# Shaping a minibinder against a YARHG domain

The surface this binder covers is a patch of helices and adjoining loops, with small hydrophobic side chains, aromatic rings and a few charges. It belongs to a YARHG domain-containing protein from Hyphomicrobiales, and the sequence used may be just one domain of that protein.

Target sequence: MRSRNVLMLMGFLGAAGASLAMSAPAYAGVCSDLWVQRNAIYKANGYCFKTSKAINYFGNAGCLYDNAATMPMSGADKSRVLAIKKRERQLGCL

Starting binder, 79 residues: MFQELHRQFREALADESLSYEERKRRGEEILARMFRAKAEALEAGDEEGLEEATQIGLVMIAGMQLFNREVEERERQEQ

Here is the predicted structure of the unmutated complex.
């Protein structure tokens, strides 16, 4: 945000003389957010991650379960994971 | 019980008498206790406990991520 036009700085986003526009591409940010949301649910249930990306982001200290298919999860958590996976597929997050 | 685990977690990460490494280790131990407590609530069919454990567990996970970022930033500034 630039302060050259201080009279317009009370808005959420500002650019020097430009219209307020959402950053593109939104896919990169949304896919990353969805990946974090889904794996935070696994982490909260004690999942032992297998990929370096998840291990580096979340860690495996104190994890309990190393098989996602057999890990105990509530119906609510299972439904949330499935909903997030559906959104990831719809957006082409791979 | 879950609120108490969260309080202990925050105190461990904020304990300035400990190194960052020791704060992280203690926070991870308390988070592991949270995972076990959530698993016990699930096995017992304790729906109210599960809802609380889910909310608090996600907050604690986010807190660990913020702590790790703060440590990385301070180490960079000290180099």
């Amino acid at each position: 945000m630039r302060s050259r036009n201080v009279l317009m700085l009370m808005g959420f986003l500002g650019a020097a003389g430009a219209s307020l526009a959402m950053s593109a591409p939104a896919y990169a940010g949304v896919c990353s957010d969805l990946w974090v949301q889904r794996n935070a649910i696994y982490k909260a249930n004690g999942y032992c991650f297998k990929t370096s990306k998840a291990i580096n982001y979340f860690g495996n200290a104190g994890c309990l379960y190393d098989n996602a298919a057999t890990m105990p999860m509530s119906g609510a958590d299972k439904s949330r994971v499935l909903a997030i996976k559906k959104r990831e597929r719809q957006l082409g997050c791979l | 019980m879950f609120q108490e685990l969260h309080r202990q977690f925050r105190e461990a990460l904020a304990d300035e008498s400990l190194s960052y490494e020791e704060r992280k280790r203690r926070g991870e131990e308390i988070l592991a206790r949270m995972f076990r407590a959530k698993a016990e609530a699930l096995e017992a069919g304790d729906e109210e406990g599960l809802e609380e454990a889910t909310q608090i567990g996600l907050v604690m996970i986010a807190g660990m991520q913020l702590f790790n970022r703060e440590v990385e930033e301070r180490e960079r500034q000290e180099q």

Every structure and outcome here comes from a computer model, and none from an experiment.

At the start, the binder's helix 2 sets F35 against target K43, A44, G46 and L64, and L42 against the target's P72–S74 loop, while its K38 forms a salt bridge with target D77. From helix 3, binder L58, I61 and Q65 reach target A40, K43, A44, Y57 and F58. Mutations always refer to the binder, and each design is built on and compared with the best design so far.

## The two contact helices

What does R36V/K38H/Q65V/R69V do across both helices?

Prediction: The calculation strongly disfavors it, and finds no reliable binding pose. Binder K38 had paired with target D77 and binder Q65 had hydrogen-bonded to the backbone of target Y57. Mostly neutral histidine and nonpolar valine are poor substitutes in those roles, but no single mutation can be blamed.

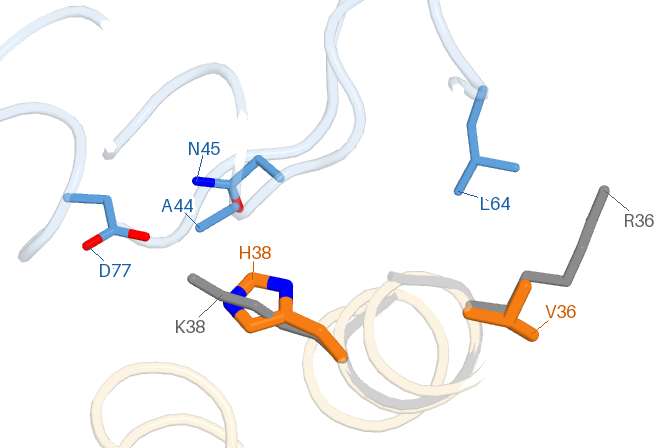
K38H and R36V overlaid on the earlier pose, with old side chains gray, new ones orange, and target A44, N45, L64 and D77 blue. The close-ups each come from a single predicted structure, whose polar contacts are dashed; the text follows the consensus of the predictions, so the two can differ.

How does T54V fare in helix 3?

Prediction: It is favored and becomes the best design so far. Threonine only grazed target D77 and R80, whereas valine packs against D77. Binder K38 also gains a hydrogen bond to target N45, and binder L58 reaches target I41, so the benefit may lie in how the whole binder settles.

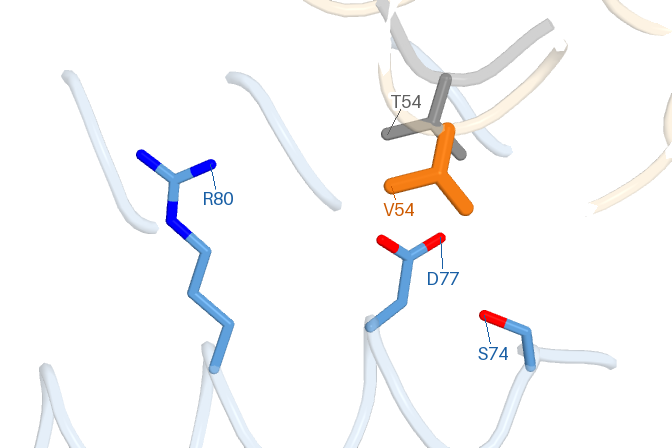
T54V beside target S74, D77 and R80.

## Along helix 3

Does L66M/E73D make a difference?

Prediction: The calculation is indifferent, and the pair is not kept. Both substitutions are conservative, and neither position holds a steady contact with the target before or after.

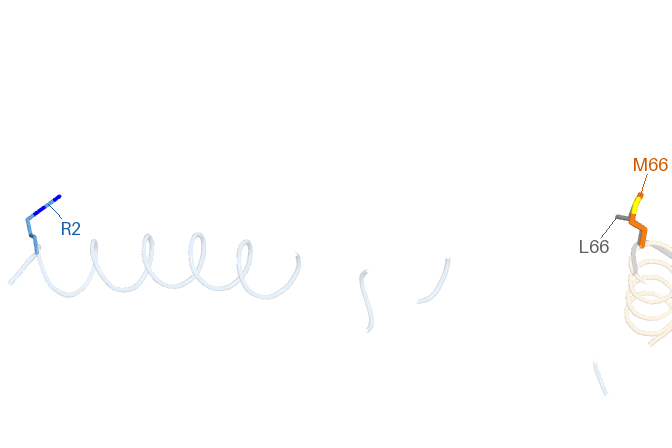
L66M with target R2.

What about A62Q/R69T?

Prediction: The design stays level and is set aside. Old and new side chains alike lack a lasting contact, which may be why losing a positive charge goes unnoticed.

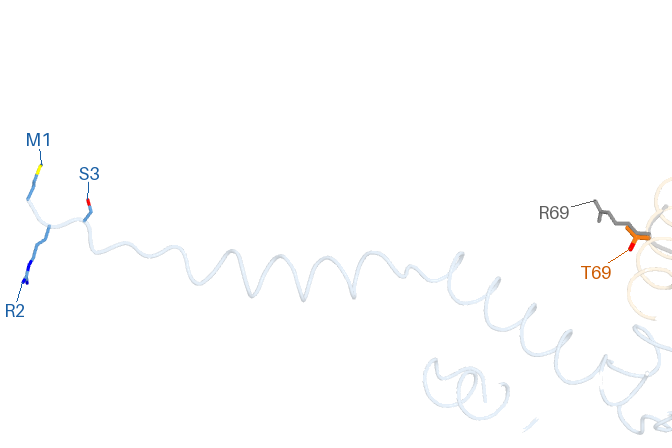
R69T with target M1, R2 and S3.

What follows from Q65V/R69D?

Prediction: This pair is disfavored and dropped. Binder V65 packs on target Y57 and F58 just as glutamine did, and binder position 69 reverses its charge without engaging the target. The contacts do not explain the loss.

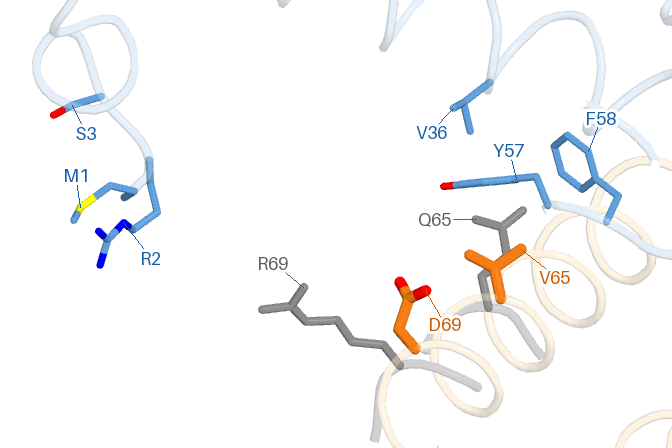
Q65V and R69D with target residues including V36, Y57 and F58.

## Around target A44 and D77

How does the binder take F35I/I61V, one mutation in each helix?

Prediction: The calculation favors the pair, and both are carried forward. Binder I35 keeps the ring's contacts with target K43, A44 and L64 but gives up G46 and G62. Binder V61 retains target A40, K43, A44 and F58. Smaller side chains may fit this shared surface more comfortably, though their effects cannot be separated.

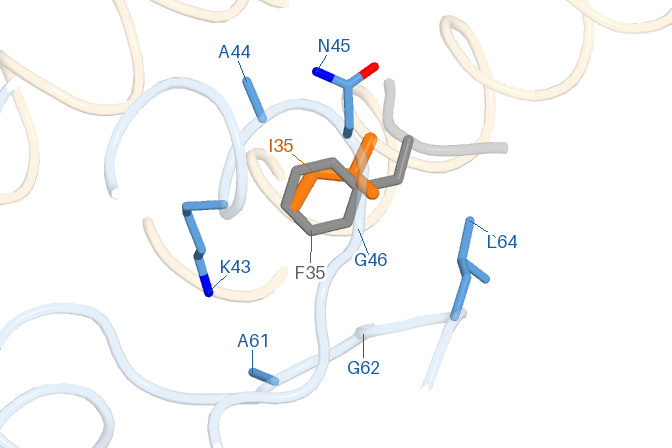
F35I among target K43, A44, G46, G62 and L64.

What happens with A53G/L58V/V61L/Q65E in helix 3?

Prediction: It is heavily disfavored and discarded. Shortened to valine, binder residue 58 leaves target A40 and I41. Binder L61 loses target F58, and binder E65 lacks glutamine's hydrogen bond to the target Y57 backbone. Packing erodes along the helix, which glycine may also destabilize.

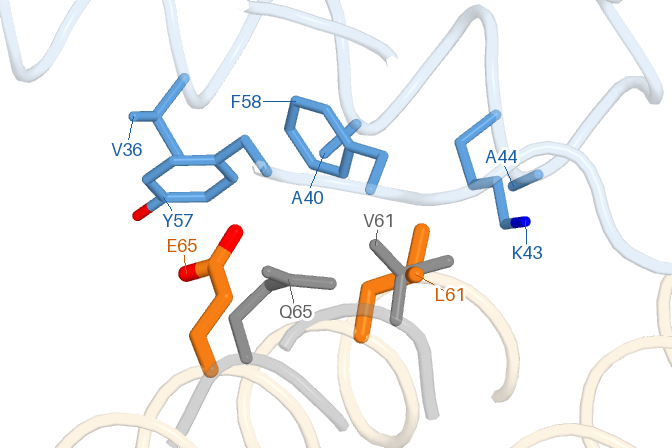
V61L and Q65E with target A40, K43, A44, Y57 and F58.

And V54S on its own?

Prediction: It is neither favored nor disfavored, so valine stays for now. Serine replaces packing against target D77 with a hydrogen bond to it. Since both serve, and valine outdid threonine, polarity alone does not seem to decide this position.

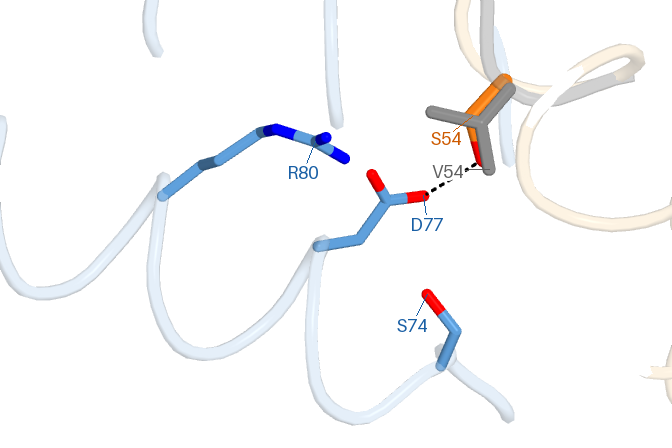
V54S beside target S74, D77 and R80.

## Helix 2 and its neighbors

Where does E28W/L66K lead?

Prediction: The design is sharply disfavored, with no dependable pose, and is abandoned. Binder E28 only brushed target A61, and binder L66 had no steady contact. A bulky ring or a new charge might disturb the binder itself, but the contacts offer no explanation.

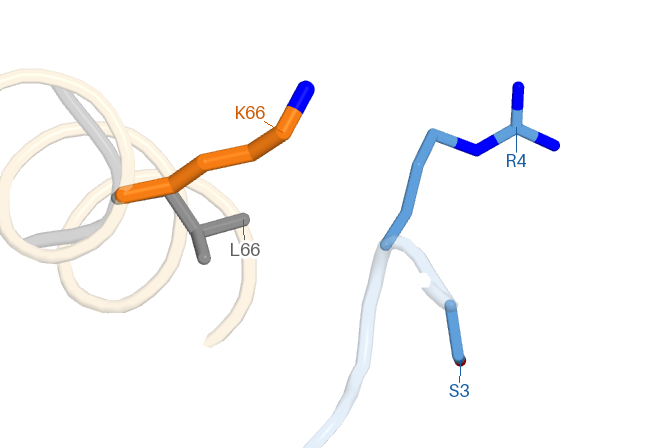
L66K overlaid on the earlier pose, with target S3 and R4.

What is the effect of A32G/K38L/L42V/V61I?

Prediction: The calculation disfavors it by a wide margin and cannot place the binder confidently. Leucine can supply neither binder K38's salt bridge to target D77 nor its hydrogen bond to target N45. That is a plausible cause, although three other mutations come with it and none is kept.

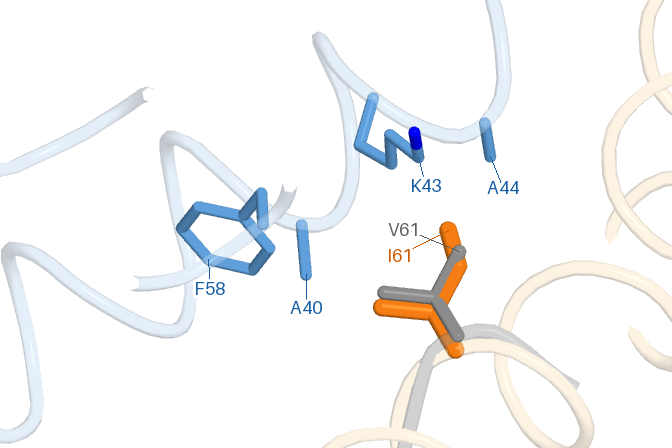
V61I overlaid on the earlier pose, with target A40, K43, A44 and F58.

How does L42V/V54S/A62H/Q65A compare?

Prediction: Favored by the calculation, it takes over as the best design so far. Binder V42 holds target P72 and M73 but releases S74, and binder S54 hydrogen-bonds to target D77. Binder H62 makes a new contact with target A40, while binder A65 still packs on target Y57, without glutamine's hydrogen bond or its contact with target F58.

Binder A39 and E43 also now reach target Y65. The gain belongs to the set, since V54S alone made no difference earlier.

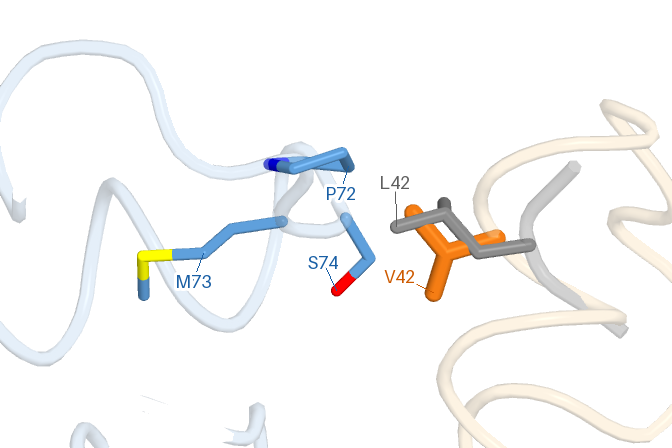
L42V against target P72, M73 and S74.

What does the single mutation K38M do?

Prediction: It is strongly disfavored, and lysine stays. Methionine packs on target A44, but the salt bridge to target D77 and the hydrogen bond to target N45 both disappear. The two side chains are similar in length, so lysine's charged tip is probably what matters.

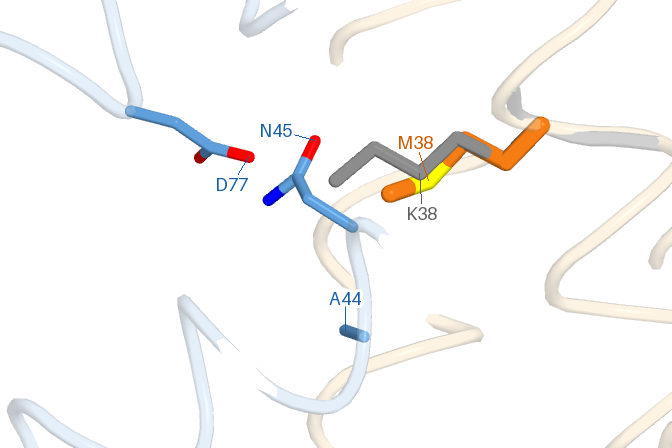
K38M with target A44, N45 and D77.

Does V42L/E51V shift the balance?

Prediction: The result is a draw, and the pair is not adopted. Binder L42 regains target S74, while binder V51 gives up glutamate's salt bridge with target R80. Other contacts come and go, so either these changes matter little or they offset one another.

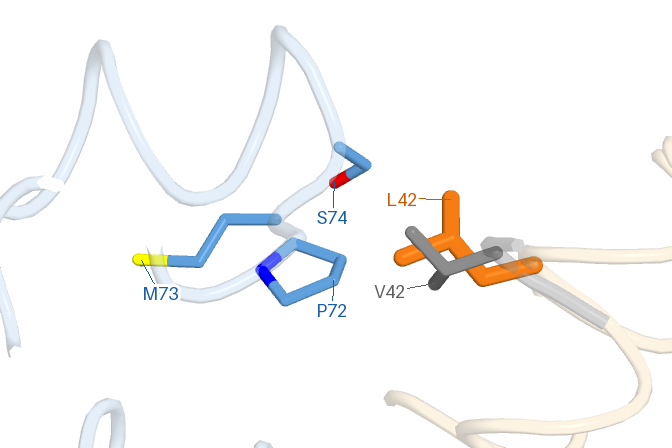
V42L against target P72, M73 and S74.

## The target-facing side of helix 3

What comes of E51A/S54K/G57H/A65L?

Prediction: The calculation strongly disfavors the set, which yields no trustworthy pose and is dropped. Besides removing the salt bridge to target R80, it enlarges three small binder residues that lay by target D77, A44 and Y57, respectively. Crowding is a reasonable guess.

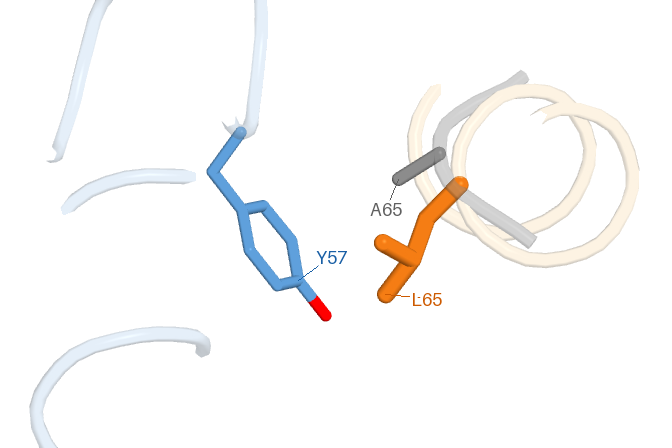
A65L overlaid on the earlier pose, with target Y57.

How does L58Y/V61L fare?

Prediction: It is markedly disfavored and left behind, as the model settles on no clear pose. Binder L58 had rested on target A40 and I41, and binder V61 on target A40, K43, A44 and F58. Larger side chains may not fit against this helix. Both designs containing V61L do badly, though neither isolates it.

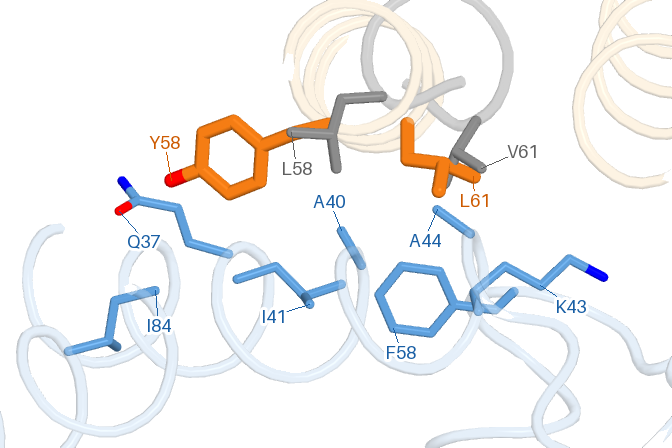
L58Y and V61L with target A40, I41, K43, A44 and F58.

## The rim of the interface

What changes with E43Q in helix 2?

Prediction: The calculation shows no preference, and glutamate remains. Glutamine keeps the hydrogen bond to target Y65 but loses packing on target P72, suggesting that the negative charge is dispensable here.

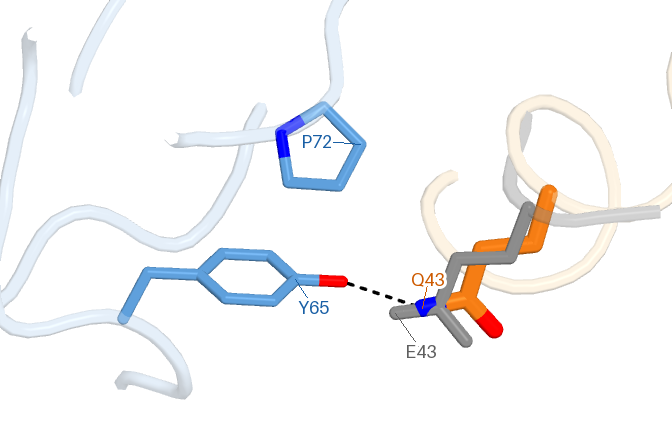
E43Q with target Y65 and P72.

And R69I in helix 3?

Prediction: It comes out about even and is not kept. Isoleucine packs on target Y57, which arginine only skimmed, but this peripheral contact brings no evident benefit.

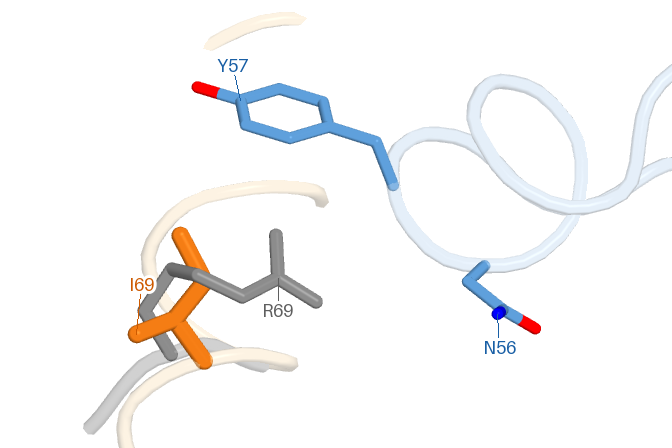
R69I with target N56 and Y57.

## What this target wants

The best design overall carries F35I/L42V/T54S/I61V/A62H/Q65A. The calculation favors it greatly over the start, and models its interface with confidence.

Final binder: MFQELHRQFREALADESLSYEERKRRGEEILARMIRAKAEAVEAGDEEGLEEASQIGLVMVHGMALFNREVEERERQEQ

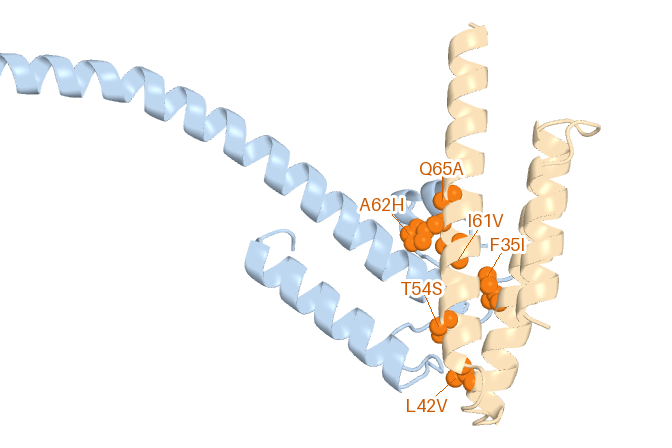
The final complex, with the target pale blue, the binder pale orange, and side chains that differ from the start as orange spheres.

Most clearly, the predictions favor lysine at binder position 38, where it pairs with target D77 and hydrogen-bonds to target N45. They also favor modest hydrophobic side chains over the target's A40–A44 stretch: binder I35, L58 and V61, with H62 alongside. Binder position 54 takes serine or valine against target D77, and a small binder A65 suffices on target Y57.

At the edges, the predictions leave more freedom. Valine or leucine at binder position 42 covers target P72 and M73, and glutamate or glutamine at binder position 43 hydrogen-bonds to target Y65. The salt bridge from binder E51 to target R80 appears optional, and binder position 69 tolerates threonine or isoleucine.

The predictions weigh against removing the charge of binder K38. They also caution against adding bulk at binder positions 54, 57, 58 and 61 or shortening binder L58, though that evidence comes only from combined mutations.